The target is a glutaredoxin domain-containing protein from Methanomicrobiales, possibly a single domain of it. The binder is a nanobody, numbered sequentially along its chain and not by an antibody scheme.

Target sequence: MAEVILYSQEKHPQCEVLKGALREQGVPYQEINIRTPEAVSELKRHGCLALEPPVIGVRMQDRFANVLTNDDLFWDGNLIREAVRDLVTGIR

Starting nanobody: EVQLVESGGGLVQTGDSLRLSCAASGSTNSSFSFAWFRQAPGKQRELVARVTEHGPSIYADFAKVRFTISRDTAKQTVYLQMSSLRPEDTAVYYCAVEEDHGAYWGQGTQVTVSS

Predicted starting complex, target first:
């Protein structure tokens, strides 16, 4: 089963927009505060050094398959909803 | 400050292919995110395709199979290859680039697809 992990920050408008899109498409996810040592270590282990929230990662069958950063998800501050659609399609 | 010039638009027939080009100038930052948007008369501007430096290319549903975005970093140019064109693809196509401080837009190039 694919697991969706959202690395977020409190009171962050872009994180709220992304969560809304995930819920609209029925995607269950685990939310982790991006500033925690655990989140920083996990993202660094997967080569993600840019820690601007949100960052969303997908694990499939115990392997980390995909990471989308803030830059991947937003254009001029607005969510690219097709990025979420593609993420959902990729987890089947 | 970035300036964008689109080219390659025109009048074509249903089923034709067309390649749009967008040349960017006025910036030394190679970490641009490029996108193509389009706007048909009376409609809102909509995303066609987007490419970042490292992430996957993103396409609108109508473009996912028929269009391909690509970039040539050496020429600071982004392309949109369009195939199997349909009358509903008729629109002004805009190149856009995003960097740290916002988005810049070209003036647009008209694509008209006759039936």
């Amino acid at each position: 089963m694919a697991e969706v992990i959202l690395y977020s920050q409190e009171k962050h408008p872009q994180c709220e927009v992304l969560k809304g899109a995930l819920r609209e498409q029925g995607v269950p996810y685990q939310e982790i505060n991006i500033r925690t040592p655990e989140a920083v270590s996990e993202l660094k282990r997967h080569g993600c050094l840019a820690l601007e929230p949100p960052v969303i990662g997908v694990r499939m069958q115990d392997r980390f398959a995909n990471v989308l950063t803030n830059d991947d998800l937003f254009w001029d501050g607005n969510l690219i909803r097709e990025a979420v659609r593609d993420l959902v399609t990729g987890i089947r | 400050e970035v300036q964008l010039v689109e080219s390659g638009g025109g009048l074509v027939q249903t089923g034709d292919s067309l390649r749009l080009s967008c040349a960017a100038s006025g910036s030394t930052n190679s970490s641009f995110s490029f996108a193509w948007f389009r706007q048909a008369p009376g409609k809102q501007r909509e995303l066609v395709a987007r490419v970042t430096e490292h992430g996957p290319s993103i396409y609108a549903d109508f473009a996912k199979v028929r269009f391909t975005i690509s970039r040539d970093t050496a020429k600071q140019t982004v392309y949109l290859q369009m195939s199997s064109l349909r009358p509903e693809d008729t629109a002004v196509y805009y190149c856009a680039v995003e960097e740290d401080h916002g988005a810049y837009w070209g003036q647009g190039t008209q694509v008209t697809v006759s039936s």

The target's site comprises Leu68 on a strand, Asp71, Asp72, Glu82, Ala83, Arg85 and Asp86 in helices, and Phe74, Trp75, Asp76, Gly77 and Ile80 in loops.

Nothing here is measured in a laboratory: every structure and outcome is computed. Each candidate is built from and compared with the incumbent, the best design so far. Substitutions are always in the binder, and the residues they touch are the target's.

## Candidate 1

Problem: T52V and I58L both alter CDR2. The starting design has no reliable pose, so the old contacts are unknown. Would you expect the pair to loosen the binder's hold?

Solution: Yes, the predicted hold loosens, and the starting design stays. The candidate also lacks a reliable pose, so contacts cannot explain the loss.

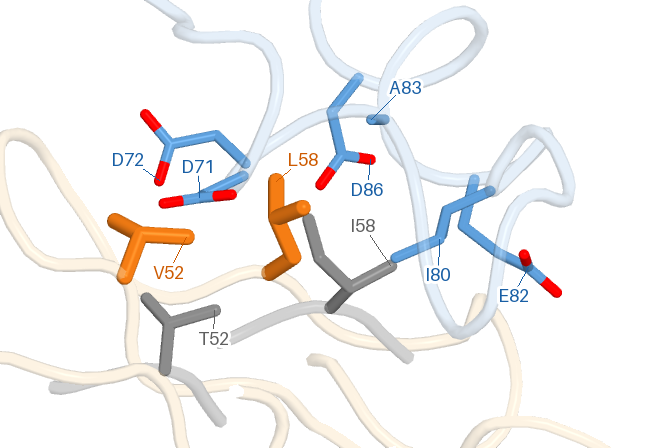
T52V and I58L near the target's Asp72, Ile80 and Ala83, with old side chains gray, new ones orange and target residues blue. Each close-up shows one of several predicted models, with close polar atoms joined by dashes; the text goes by what most predictions agree on, which may be fewer bonds.

## Candidate 2

Problem: R50P in CDR2 and A96T in CDR3 replace residues with no established contacts. Is predicted binding better, worse or the same?

Solution: Worse, and neither is kept. The pose remains uncertain. Proline removes a positive charge and restricts the backbone, either of which might contribute.

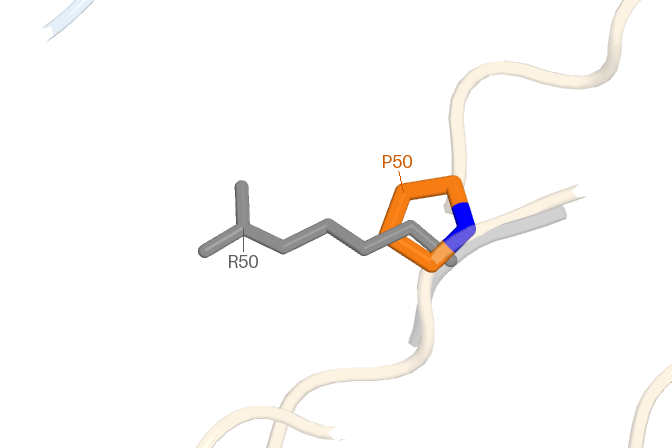
R50P, with the old binder overlaid on the new pose and no target residue near enough to draw.

## Candidate 3

Problem: T52S removes a methyl group in CDR2, and A103V enlarges a CDR3 side chain. Neither old residue has known contacts. Is the candidate likely to gain or lose affinity?

Solution: It is predicted to gain, and becomes the incumbent. A credible pose emerges, with Ser52 hydrogen-bonding to Asp72 and Val103 resting against Trp75 and Asp76. A hydroxyl suits a carboxylate and a nonpolar group suits an indole ring, so either substitution may be responsible.

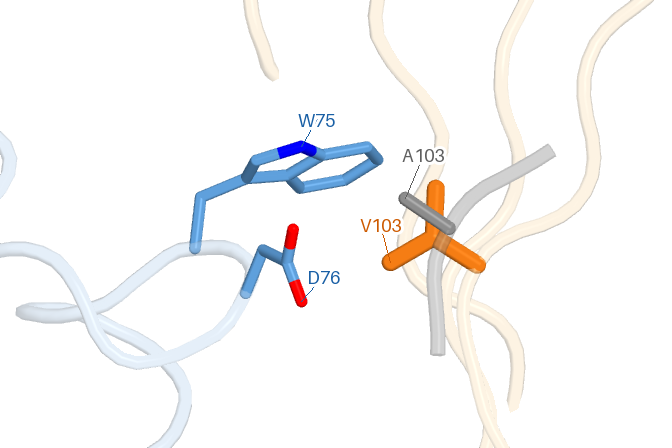
A103V beside the target's Trp75 and Asp76.

## Candidate 4

Problem: S52Y, G55D and Y59K all fall in CDR2. Ser52 and the Gly55 backbone hydrogen-bond to Asp72, while Tyr59 makes a backbone hydrogen bond with Arg85. Is the set expected to enhance or reduce affinity?

Solution: It is expected to reduce affinity sharply and is dropped. No dependable pose remains. Tyrosine may be too large for serine's place, and Asp55 would bring negative charge toward Asp72.

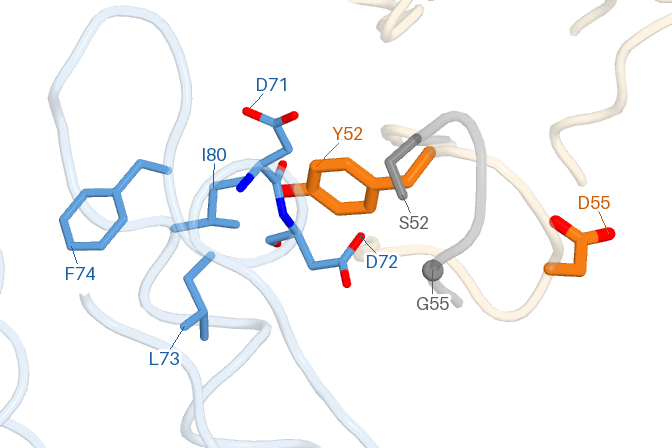
S52Y and G55D overlaid on the earlier pose, near the target's Asp71, Asp72 and Phe74.

## Candidate 5

Problem: A35S changes a CDR1 alanine lying against Trp75, and V97I changes a CDR3 valine that only grazes it. How is the thermodynamic favourability of binding affected?

Solution: Predicted favourability falls steeply, and the incumbent stays. The pose becomes uncertain. A hydroxyl may be unwelcome against the tryptophan, or isoleucine may crowd the binder's own core.

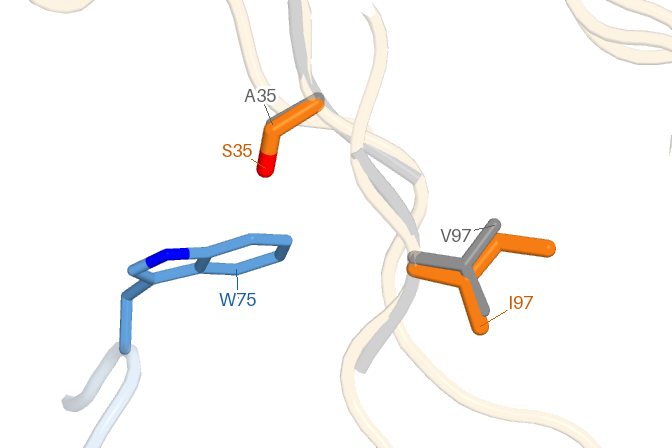
A35S and V97I overlaid on the earlier pose, beside the target's Trp75.

## Candidate 6

Problem: R50K, I58Y and E98I come together. Arg50 hydrogen-bonds to the backbone of Asp71 and Asp72 and contacts Trp75 and Ile80. Ile58 meets Ile80, Glu82 and Ala83. Glu98, in CDR3, touches Trp75 and hydrogen-bonds to the Asp76 backbone, close to that residue's like charge. Is the set beneficial, detrimental or neutral?

Solution: Strongly detrimental in the prediction, with no trustworthy pose, so it is discarded. Lysine keeps the charge but probably cannot reproduce arginine's spread of hydrogen bonds. Tyrosine may crowd its patch, and isoleucine removes a possible repulsion at the cost of a hydrogen-bonding group.

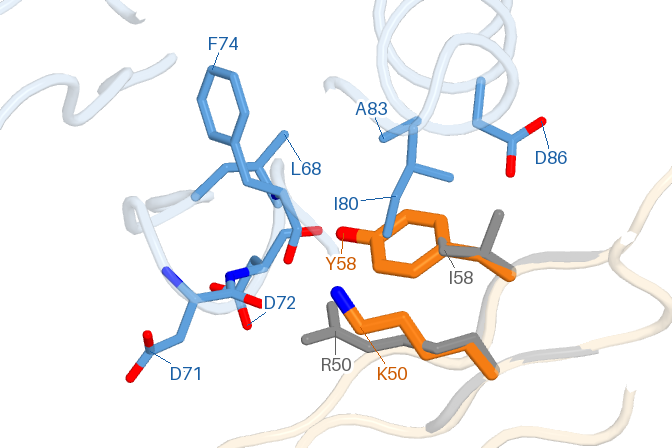
R50K and I58Y overlaid on the earlier pose, near the target's Asp71, Asp72 and Ile80.

## Candidate 7

Problem: S33H replaces a CDR1 serine that brushes Trp75. In CDR2, P56Y replaces a proline touching Leu68, and I58V shortens the side chain against Ile80, Glu82 and Ala83. Would you expect these to loosen the hold?

Solution: No, the modelled hold tightens, and all three carry forward. His33 lies against Asp71, Tyr56 spans Leu68, Asp72 and Ala83, and Val58 keeps the isoleucine's partners. The rings plausibly cover more of the target, though no substitution can be credited alone.

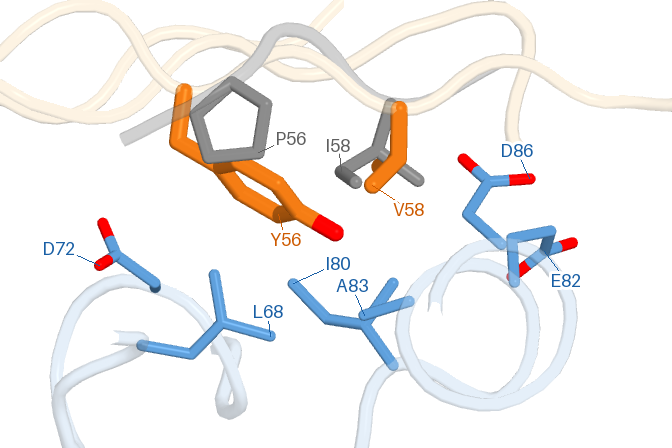
P56Y and I58V near the target's Leu68, Asp72, Ile80 and Ala83.

## Candidate 8

Problem: A35V and V103T alter two neighbours of Trp75, with Val103 also touching Asp76. Y56L replaces the ring over Leu68, Asp72 and Ala83. Is predicted binding better, worse or the same?

Solution: Far worse, so the incumbent stands. The binder has no clear placement. Valine may crowd Trp75, threonine adds polarity beside it, and leucine lacks tyrosine's broad face.

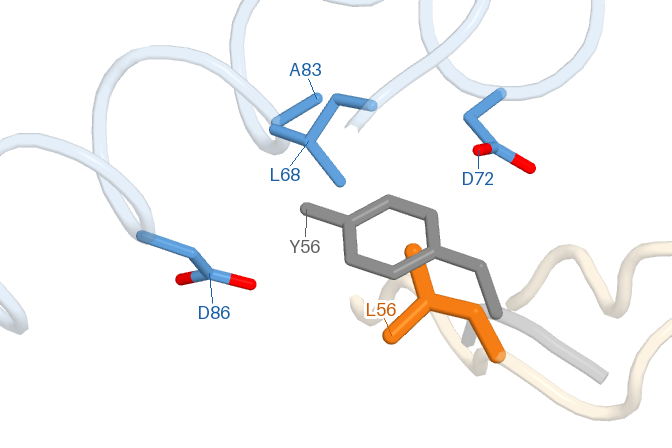
Y56L overlaid on the earlier pose, near the target's Leu68, Asp72 and Ala83.

## Candidate 9

Problem: H101K replaces a CDR3 histidine that has no consistent target contact. Is affinity likely to rise or fall?

Solution: Likely neither; predicted affinity holds, and His101 stays. Lysine finds no steady partner either. Positive charge apparently adds little at a distance, even against an acidic site.

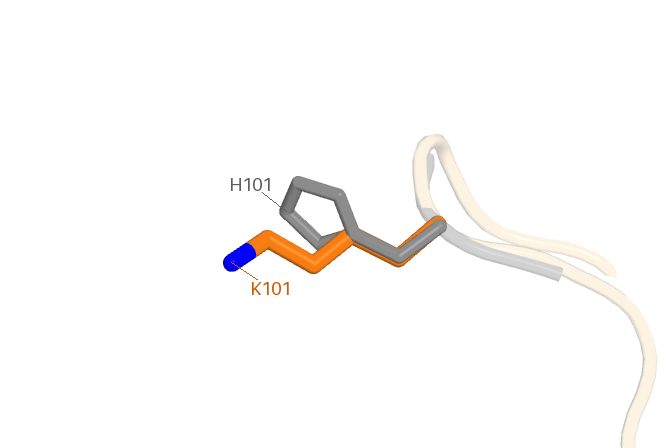
H101K, with no target residue near enough to draw.

## Candidate 10

Problem: H54S replaces a CDR2 histidine that hydrogen-bonds to Asp72. Is it expected to enhance or reduce affinity?

Solution: It is expected to enhance affinity, giving a new incumbent. Ser54 bonds to the same aspartate, so the contacts alone do not explain the gain. A compact hydroxyl may make that bond with less crowding.

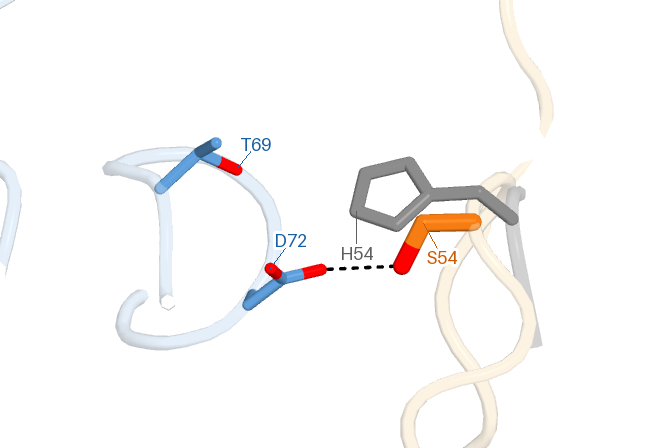
H54S beside the target's Thr69 and Asp72.

## Candidate 11

Problem: F34H changes a CDR1 residue that skims Trp75, while S52Y and S54T replace two serines bonded to Asp72. How does the favourability of binding respond?

Solution: Computed favourability drops greatly, and the set is rejected. The pose is again unresolved. S52Y also features in candidate 4, which suggests limited room near Asp72 but does not isolate the cause.

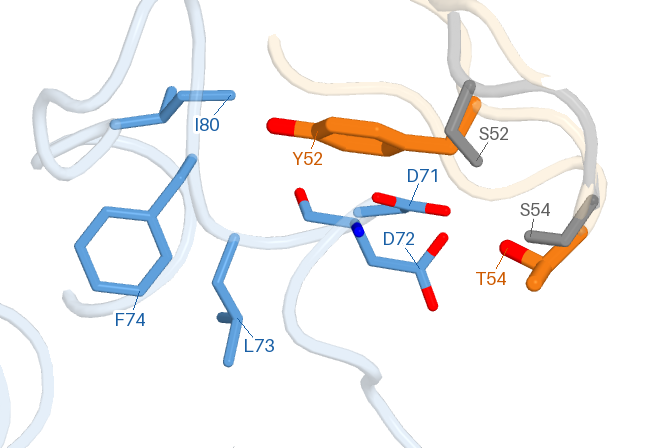
S52Y and S54T overlaid on the earlier pose, near the target's Asp71, Asp72 and Phe74.

## Candidate 12

Problem: F34A removes the ring of a residue in marginal contact with Trp75. E53S replaces a CDR2 glutamate with no stable partner. Which label fits: beneficial, detrimental or neutral?

Solution: Neutral, by prediction, and neither is kept. Ala34 still grazes Trp75, and Ser53 has no stable partner. Elsewhere, His33 gains contact with Trp75 and Val58 loses Ile80. Both substituted positions seem peripheral to the interface.

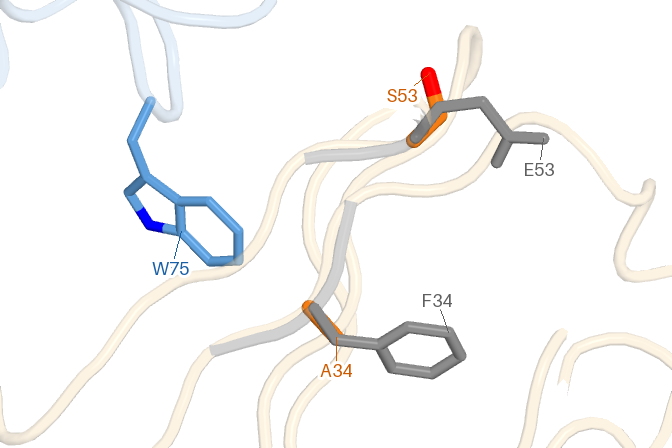
F34A and E53S, with the target's Trp75.

## Candidate 13

Problem: F34A is now paired with H101K. Phe34 only brushes Trp75, and His101 has no lasting contact. Would you expect a looser hold?

Solution: No, the predicted hold is about the same, and the incumbent stays. Ala34 keeps the faint contact and Lys101 gains none, so probably neither side chain does much for binding.

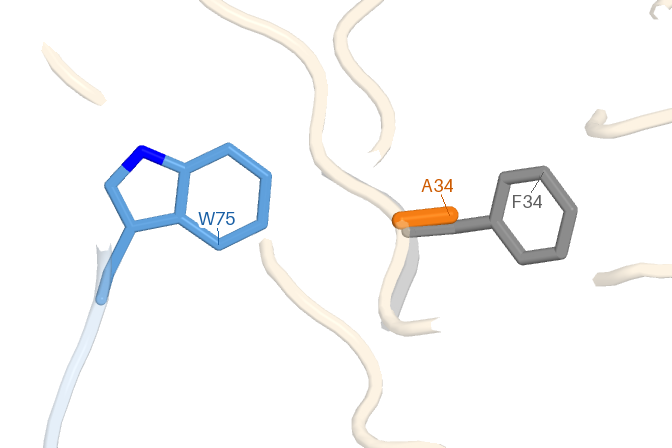
F34A near the target's Trp75.

## Candidate 14

Problem: H33Y, F34M and Y56K replace, respectively, the histidine against Asp71, the phenylalanine grazing Trp75 and the tyrosine across Leu68, Asp72 and Ala83. Is predicted binding better, worse or the same?

Solution: Much worse, without a credible pose, and the set is dropped. Since position 34 tolerates alanine, suspicion leans toward the other two. Tyr33 may be too long, and Lys56 may cover a partly nonpolar patch poorly despite the nearby acids.

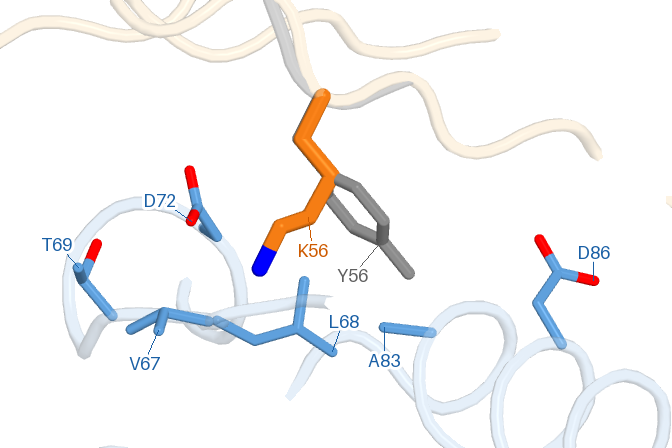
Y56K overlaid on the earlier pose, near the target's Leu68, Asp72, Ala83 and Asp86.

## Candidate 15

Problem: F34A alone trims the residue that skims Trp75. Is the candidate likely to gain or lose affinity?

Solution: Neither is predicted, and Phe34 stays. Alanine retains the light touch, suggesting that the ring contributes little to the interface.

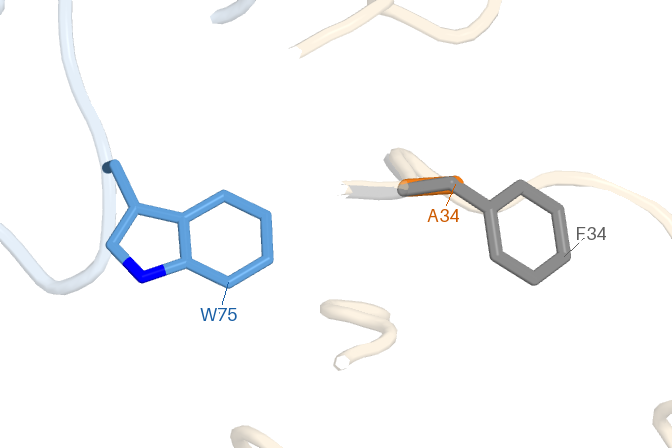
F34A beside the target's Trp75.

## Candidate 16

Problem: E53S alone removes a negative charge that has no steady target partner. Is it expected to enhance or reduce affinity?

Solution: It is expected to do neither and is not adopted. Ser53 makes no steady contact, and Val58 again loses Ile80 without evident cost. The glutamate probably lies too far from the target's acids to matter.

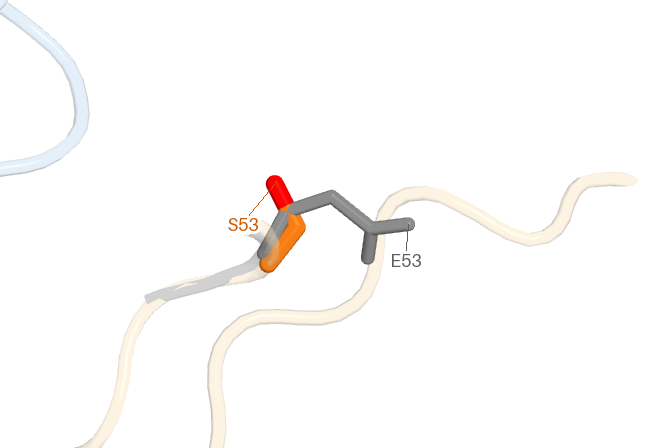
E53S, with no target residue near enough to draw.

## Candidate 17

Problem: S52H replaces a serine bonded to Asp72, Y56M replaces the ring on Leu68, Asp72 and Ala83, and A96R replaces a CDR3 alanine against Trp75. What happens to the favourability of binding?

Solution: It goes far down in the prediction, and the incumbent remains. No reliable pose is found. Larger residues at 52 and 96 may overfill close contacts, while methionine gives up the aromatic surface.

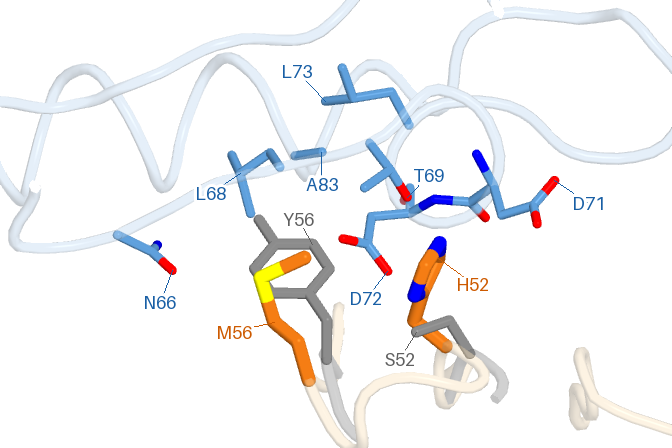
S52H and Y56M overlaid on the earlier pose, near the target's Leu68, Asp72 and Ala83.

## Candidate 18

Problem: H33V replaces the CDR1 histidine lying against Asp71. Is it beneficial, detrimental or neutral?

Solution: It is predicted to be severely detrimental and is rejected. This substitution alone leaves the pose uncertain. Serine also supports a pose here, so smaller size is an unlikely explanation. A branched, nonpolar side chain may simply suit the aspartate's surroundings poorly.

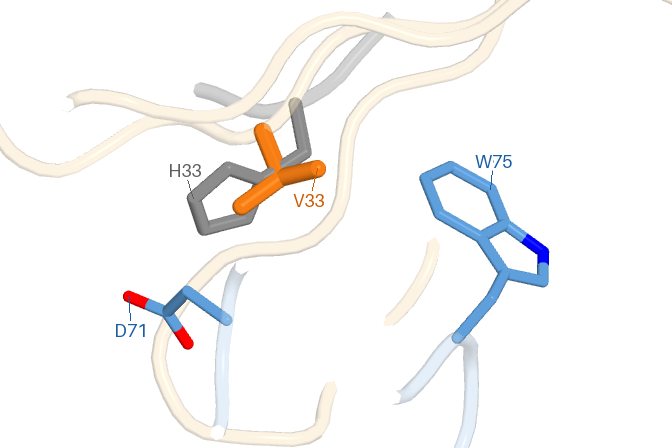
H33V near the target's Asp71 and Trp75.

## What the target wants

The best design is candidate 10, carrying S33H, T52S, H54S, P56Y, I58V and A103V. Its predicted binding is far better than the start's, and its modelled interface is confident.

Final nanobody: EVQLVESGGGLVQTGDSLRLSCAASGSTNSSFHFAWFRQAPGKQRELVARVSESGYSVYADFAKVRFTISRDTAKQTVYLQMSSLRPEDTAVYYCAVEEDHGVYWGQGTQVTVSS

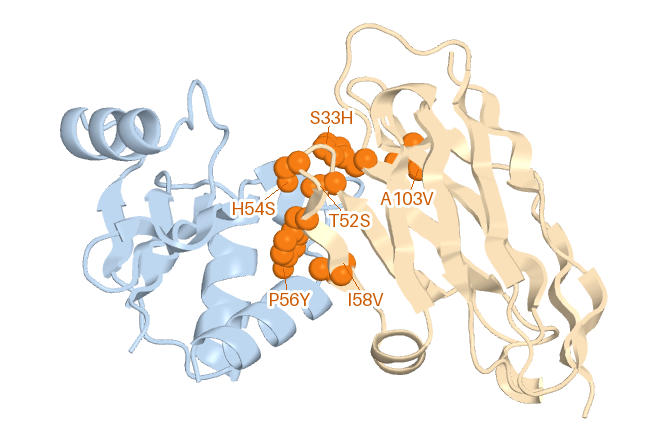
The final complex, with the target pale blue, the binder pale orange and side chains that differ from the start as orange spheres.

The predictions favour a close, largely nonpolar surround for the target's Trp75, supplied by the binder's Ala35, Phe37, Ala96 and Val103, with Arg50 and Glu98 alongside. At the target's acidic Asp71 and Asp72, they favour polar partners: small hydroxyls from binder Ser52 and Ser54 for Asp72, His33 against Asp71, and Arg50 bonding to the backbone of both and of Phe74.

Binder Tyr56 provides a broad ring over the target's Leu68, Asp72 and Ala83, and Val58 a compact nonpolar group against Ile80, Glu82 and Ala83. Framework Asp61 and Lys64 form salt bridges with the target's Arg85 and Asp86, respectively, though neither is varied.

The predictions argue most directly against valine at binder position 33. Less certainly, because the substitutions come in groups, they discourage bulk at 52, losing Arg50 or the Tyr56 ring, and adding size or polarity around the target's Trp75. F34A, E53S and H101K, at the margins of the interface, make little predicted difference.